Nanobody substitutions against an ankyrin repeat-containing protein

Target, an ankyrin repeat-containing protein from Actinomycetes: MTDMTPAHRAVEMEDLQALRDLLDGGADIHEEYGGLSLLHHAIDVEIDGHNQTGDPLHVDTTAYLLARGADPTRRSGAGTGVSAETTASVAGHWLATCLIEDWKRSHPDGQPDELGR

Starting nanobody binder, numbered sequentially along the chain: QLQLVESGGGLVQAGGSLRLSCTASGFQAAMGWFRQGPGKEREFVASIRSINGITNYADSVKGRFTISRDNAKNTLYLQMNSLKSEDTAVYYCAASQIAGFKFDDPNNPLLYWGKGTRVTVSS

Modelled complex:
Amino acid sequence: MTDMTPAHRAVEMEDLQALRDLLDGGADIHEEYGGLSLLHHAIDVEIDGHNQTGDPLHVDTTAYLLARGADPTRRSGAGTGVSAETTASVAGHWLATCLIEDWKRSHPDGQPDELGR
Amino acid sequence: QLQLVESGGGLVQAGGSLRLSCTASGFQAAMGWFRQGPGKEREFVASIRSINGITNYADSVKGRFTISRDNAKNTLYLQMNSLKSEDTAVYYCAASQIAGFKFDDPNNPLLYWGKGTRVTVSS
């Protein structure tokens, strides 16, 4: 079956209560599973759910992770991939893109990221 | 630069089996297979996502084809059983660094493509 970490499983299931409990308990906000951070994973779940079901796009897991200190400029694949910022923009997750733009205004020293650079 | 290298194509009799492989040179959030038969448009065959292993199959291959991935080797496989003449095609490995976005659309500009490997199913 899957060996997904508890925090990544909480993101996969969109279980904000479990995610909160895990982060309060010391789970690493930057942990990767399958090459993706919690934030990359959250954006993926949100946009995929919207595209697959037609349900309205939502952004609550992404927003919560940003509030808990996730850095949207960190690149997937242990630095070899793309950032969550780029993922949201390219995939058309306009709510996540909007929140990340706000994050950048509050964190002017954040590192920029470009797709495949 | 991302590179996808397919292998395993060949000539096989109807009812037979064949296994395709694709090795990626870097991180991919999703991988899959497409095929293009003679005089046809490229069509989705199967995909698998890196983080949760979710697979998706075209209706025409369900129950006969199995996609799998060896993350340690960064290698994608397609086991093709019960082959039919209609499965004759060039099979393309495809990949994306963004997992949840329109992988099954052959016109998705976010997909990276291998060179393809030819499968011919004879009667």

All structures and outcomes here are computed predictions, not laboratory measurements.

1. What does N52I do to the starting binder? Result: Predicted binding is weaker, and the starting design remains the incumbent. Binder N52 lies against target E12 and hydrogen-bonds to it, a bond an isoleucine side chain cannot make. That may explain the loss, but the mutant cannot be placed reliably on the target.

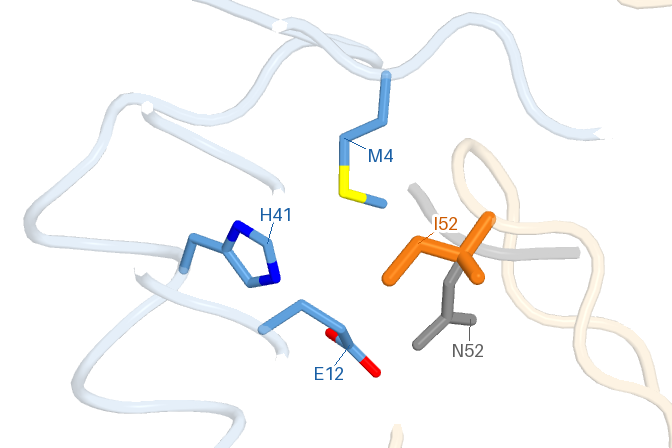
N52I laid onto the earlier pose near target M4, E12 and H41, with the old side chain gray, the new one orange and target residues blue. The close-ups each come from a single predicted structure, whose polar contacts are dashed; the text counts only contacts that most of the models share.

2. How does I51Q fare? Result: It is predicted to destabilize the complex and is dropped. Binder I51 nestles against target Y33, L36 and H41. The mutant's pose is uncertain, but a polar amide plausibly suits this largely hydrophobic patch less well.

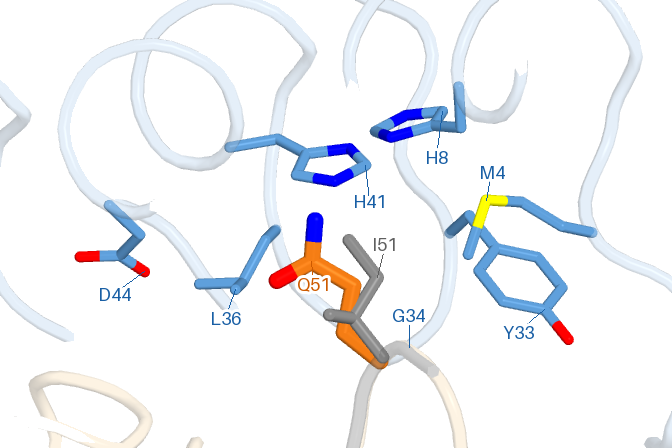
I51Q with target residues including Y33, L36 and H41.

3. What follows from R49M/S50Q? Result: The pair is predicted to be neutral, so the incumbent stays. Methionine gives up the salt bridges to target D44 and D48, while glutamine rests on target G34 without serine's hydrogen bond to its backbone. Elsewhere, binder N52 and G100 lose their hydrogen bonds and F101 leaves target A91. New contacts may compensate: binder Q97 bonds to the backbone of target T80, and binder I98 reaches target V82.

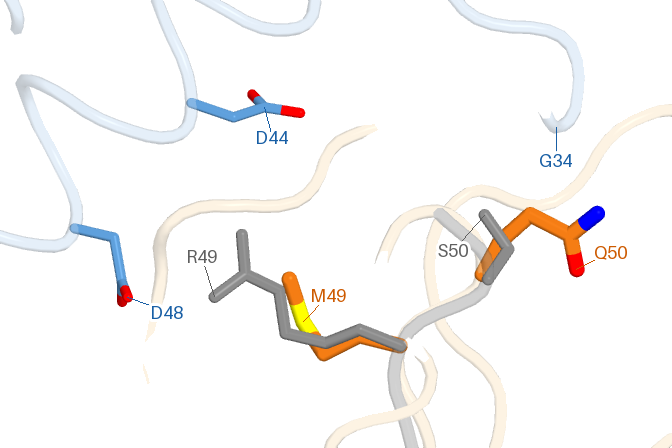
R49M/S50Q with target G34, D44 and D48.

4. Does L110N change anything? Result: Predicted binding is about the same, and the mutant is not kept. Leucine sits against target V90, which asparagine only grazes, and binder F101 loses target A91. These losses may be offset as binder Q97 hydrogen-bonds to the backbone of target T80 and binder A99 meets target D44.

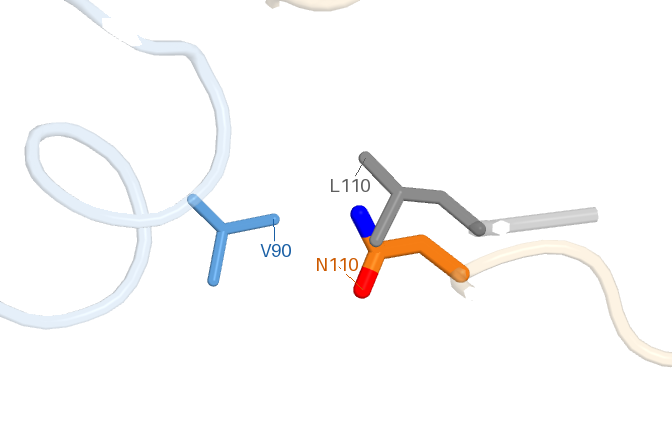
L110N beside target V90.

5. What about N52T? Result: This is predicted to be highly damaging and is discarded. No dependable pose emerges. Threonine can form hydrogen bonds, but its shorter, branched side chain may not reach target E12 as asparagine does, suggesting that polarity alone is insufficient.

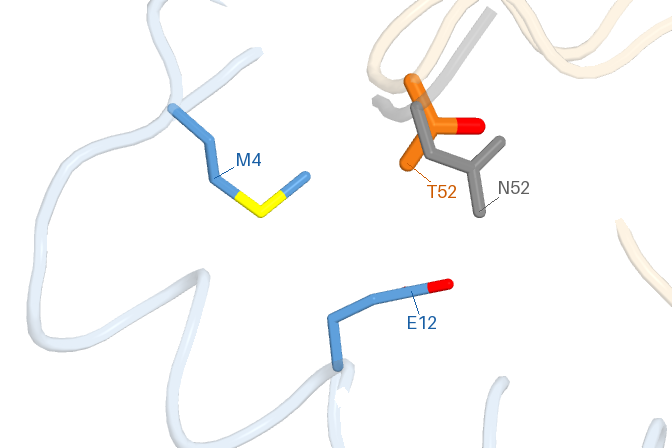
N52T laid onto the earlier pose, with target M4 and E12.

6. What is the effect of R49K? Result: Predicted binding is much stronger, and this mutant becomes the incumbent. Lysine keeps arginine's salt bridges to target D44 and D48, while the backbone of binder G100 loses its hydrogen bond to target D44. The smaller charged group may fit this acidic stretch of helix better, though the contacts do not explain so large a gain.

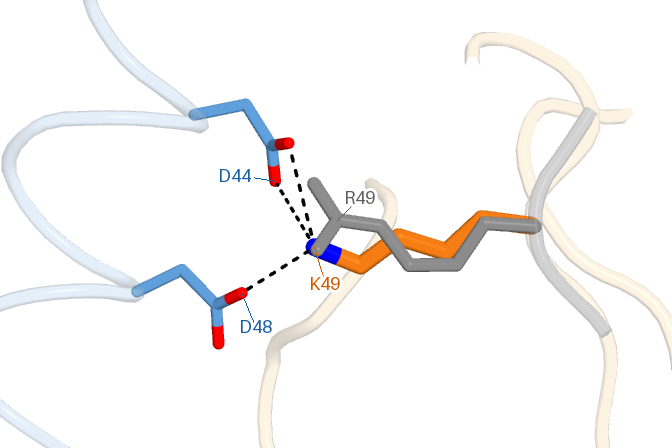
R49K with target D44 and D48.

7. How does the complex respond to F27M? Result: The substitution is predicted to destabilize it greatly and is rejected. Binder F27 spans target loop residues G35, L36, S76 and G77, whereas methionine reaches only G34 and G35. The pose shifts, bringing binder A29 onto target L36 and binder S50 onto target G34, and restoring the binder's G100 hydrogen bond. The flat ring probably helps seat the nanobody on these glycine-rich loops.

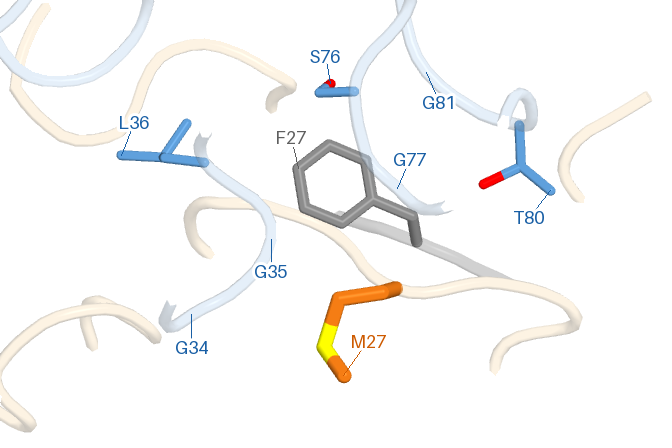
F27M with target residues including G34, G35, L36, S76 and G77.

8. What happens with I51M/I54T? Result: Together they are predicted to be deleterious, and neither is kept. Binder M51 retains isoleucine's partners and adds target M4. Binder position 54 loses its faint contact with target E12, and binder N52 no longer hydrogen-bonds to that glutamate. The missing bond may matter, but neither substitution can be blamed alone.

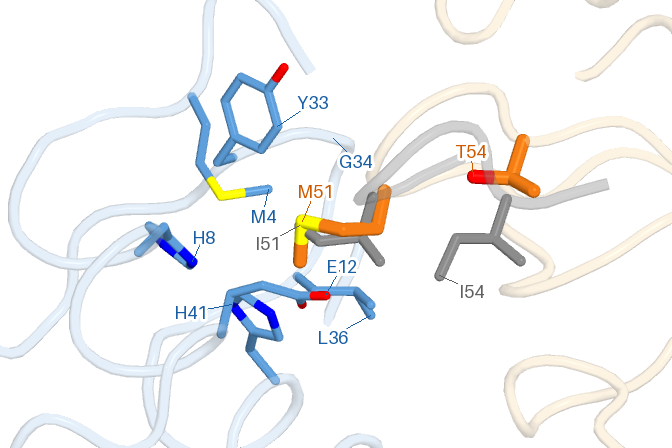
I51M/I54T with target residues including M4, E12, Y33, L36 and H41.

9. Where does S50V lead? Result: It is predicted to be advantageous and joins R49K in the incumbent. Valine gives up serine's hydrogen bond to the backbone of target G34 and only brushes that residue, while binder F27 extends its packing to target G81. The serine bond appears dispensable, and the benefit may be indirect.

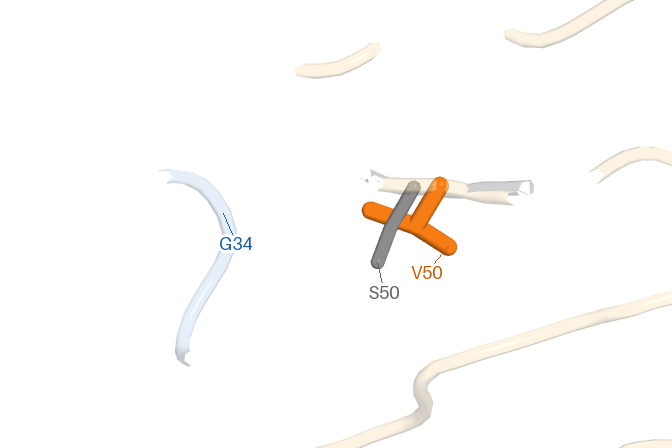
S50V beside target G34.

10. What does A99K/F101E do? Result: Predicted binding is much weaker, leaving the incumbent in place. Beforehand, binder A99 lightly touches target D44 and binder F101 lies on target V90 and A91; the mutant has no trustworthy placement. Lysine may crowd the interface, or glutamate may be ill suited to the nonpolar patch, but their effects cannot be separated.

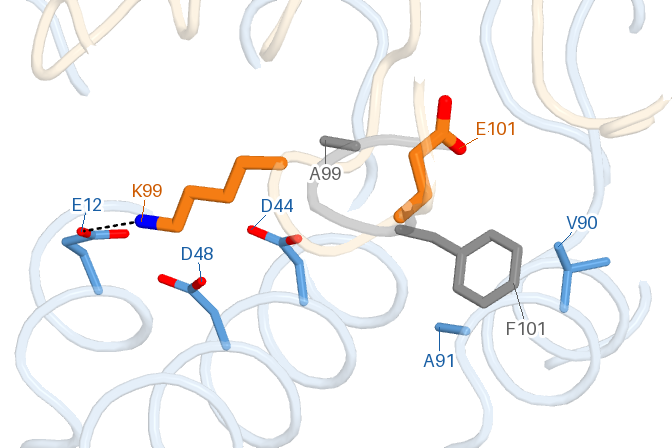
A99K/F101E with target E12, D44, D48, V90 and A91.

11. How does Q97W compare? Result: It is predicted to be damaging and is set aside. Glutamine skims target T80, G81 and V82, while tryptophan presses on G81 and V82, and binder G100 regains its bond to target D44. These added contacts do not account for the decline.

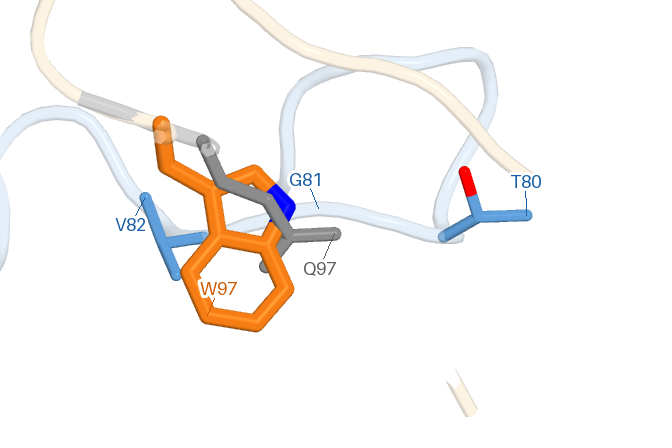
Q97W with target T80, G81 and V82.

12. What comes of I54K/L110N? Result: The pair is predicted to stabilize the complex, and both enter the incumbent. Binder I54 has no consistent partner, but lysine forms a salt bridge with target D48 and leans on target Q52. Binder N110 maintains contact with target V90. Binder A99 settles against target L36 and D44, and the G100 backbone bond returns, while binder F101 loses target A91. Since L110N alone is neutral in an earlier background, the new charge is the likelier contributor, though it is not tested alone.

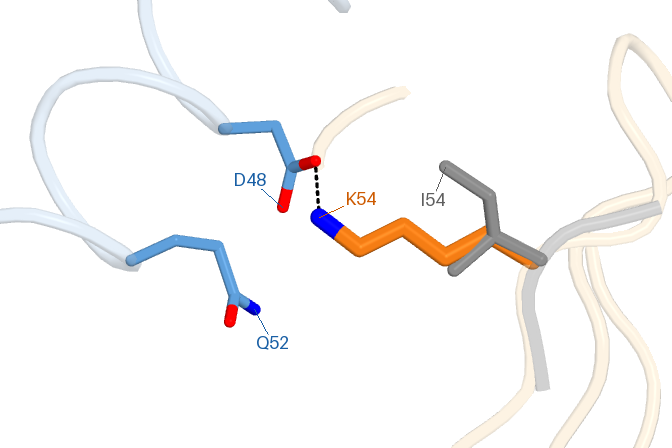
I54K with target D48 and Q52.

13. And F101I? Result: Predicted binding is stronger, so the substitution is carried forward. In the incumbent, binder F101 only grazes target V90. Isoleucine lightly touches target V90 and A91, and binder N52 gains packing against target E12. A compact aliphatic group may suit this helical surface better, although the contact changes are small.

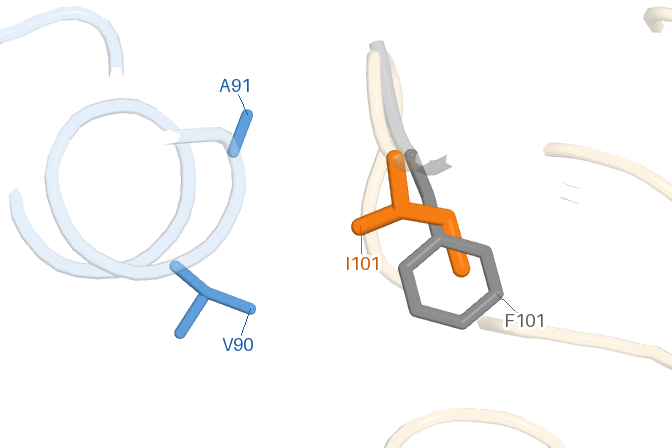
F101I with target V90 and A91.

14. What does I101W do at the same position? Result: It is predicted to be deleterious, and isoleucine stays. Tryptophan leaves target V90 and A91 for a glancing contact with target N51, and binder N110 also loses its packing on target V90. The large ring may not fit where isoleucine sits.

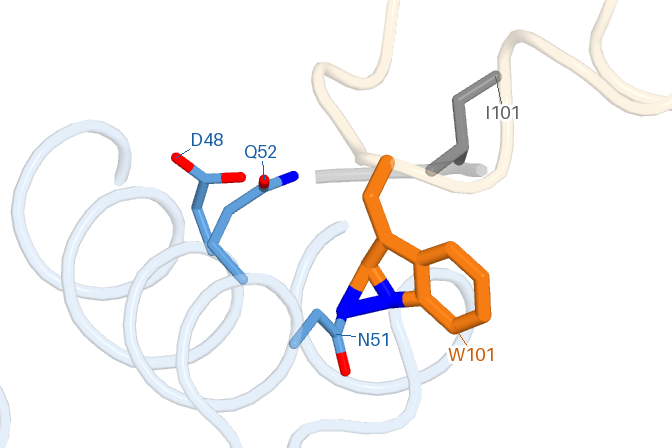
I101W with the old binder laid onto the new pose, near target D48, N51 and Q52.

15. How does I98R affect the complex? Result: Predicted binding is far weaker, and the incumbent is unchanged. Binder I98 rests on target V82, T87 and V90. The mutant's position is unresolved, but a long, charged side chain is probably a poor match for this mostly nonpolar surface.

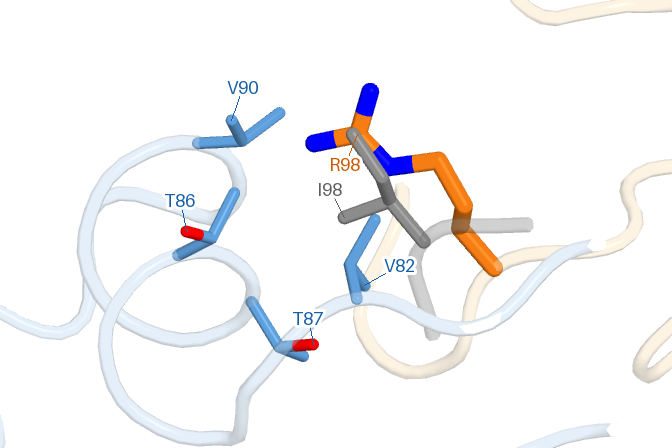
I98R with target V82, T86, T87 and V90.

16. What happens with N52M? Result: The substitution is predicted to destabilize the complex and is not adopted. Methionine lies against target M4 and E12 without asparagine's hydrogen bond, and binder F27 loses target G81. Taken with the isoleucine and threonine mutants, this suggests a preference for the amide's reach and bonding geometry.

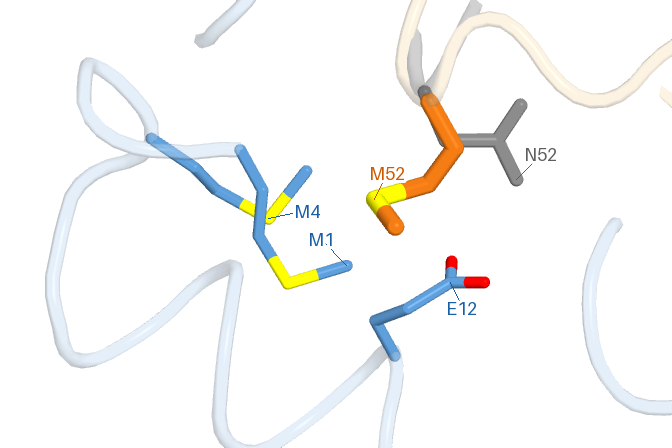
N52M with target M1, M4 and E12.

17. Does K54R make a difference? Result: It is predicted to be tolerated without a gain, so lysine remains. Either side chain forms a salt bridge with target D48, suggesting that positive charge matters more here than exact shape.

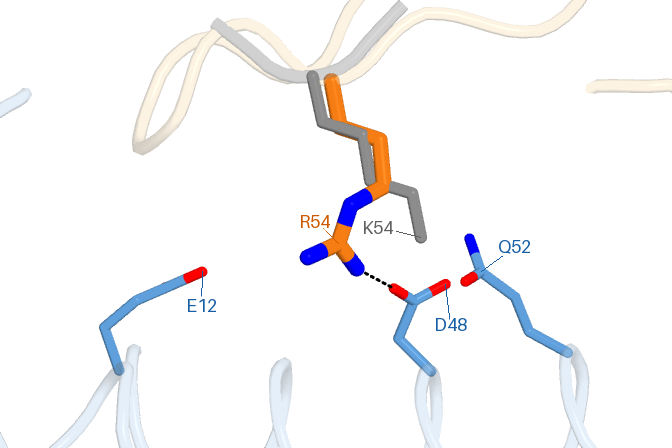
K54R with target E12, D48 and Q52.

The best design overall carries R49K/S50V/I54K/F101I/L110N, with a confidently modelled interface and much stronger predicted binding than the start: QLQLVESGGGLVQAGGSLRLSCTASGFQAAMGWFRQGPGKEREFVASIKVINGKTNYADSVKGRFTISRDNAKNTLYLQMNSLKSEDTAVYYCAASQIAGIKFDDPNNPNLYWGKGTRVTVSS

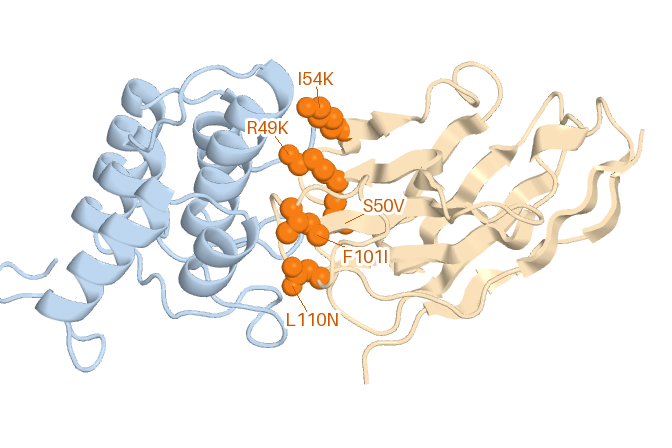
The final complex, with the target pale blue, the binder pale orange and side chains that differ from the start as orange spheres.

What does this target want from a binder? The predictions favor positive charge facing target D44 and D48: lysine rather than arginine at binder position 49, and either at 54. They favor the aromatic binder F27 across the target's glycine-rich loops, binder I51 against target Y33, L36 and H41, and binder I98 against target V82, T87 and V90. At binder position 52, asparagine bonded to target E12 is preferred to every replacement tried.

Around these anchors, the predictions favor compact hydrophobic side chains at binder positions 50 and 101, while 110 accepts leucine or asparagine. Binder A99 and the G100 backbone meet target D44, and binder K102 rests on target N51. The predictions argue against methionine at binder position 27, glutamine at 51, arginine at 98, tryptophan at 97 or 101, and the pairs A99K/F101E and I51M/I54T. Added contact alone does not ensure stronger predicted binding.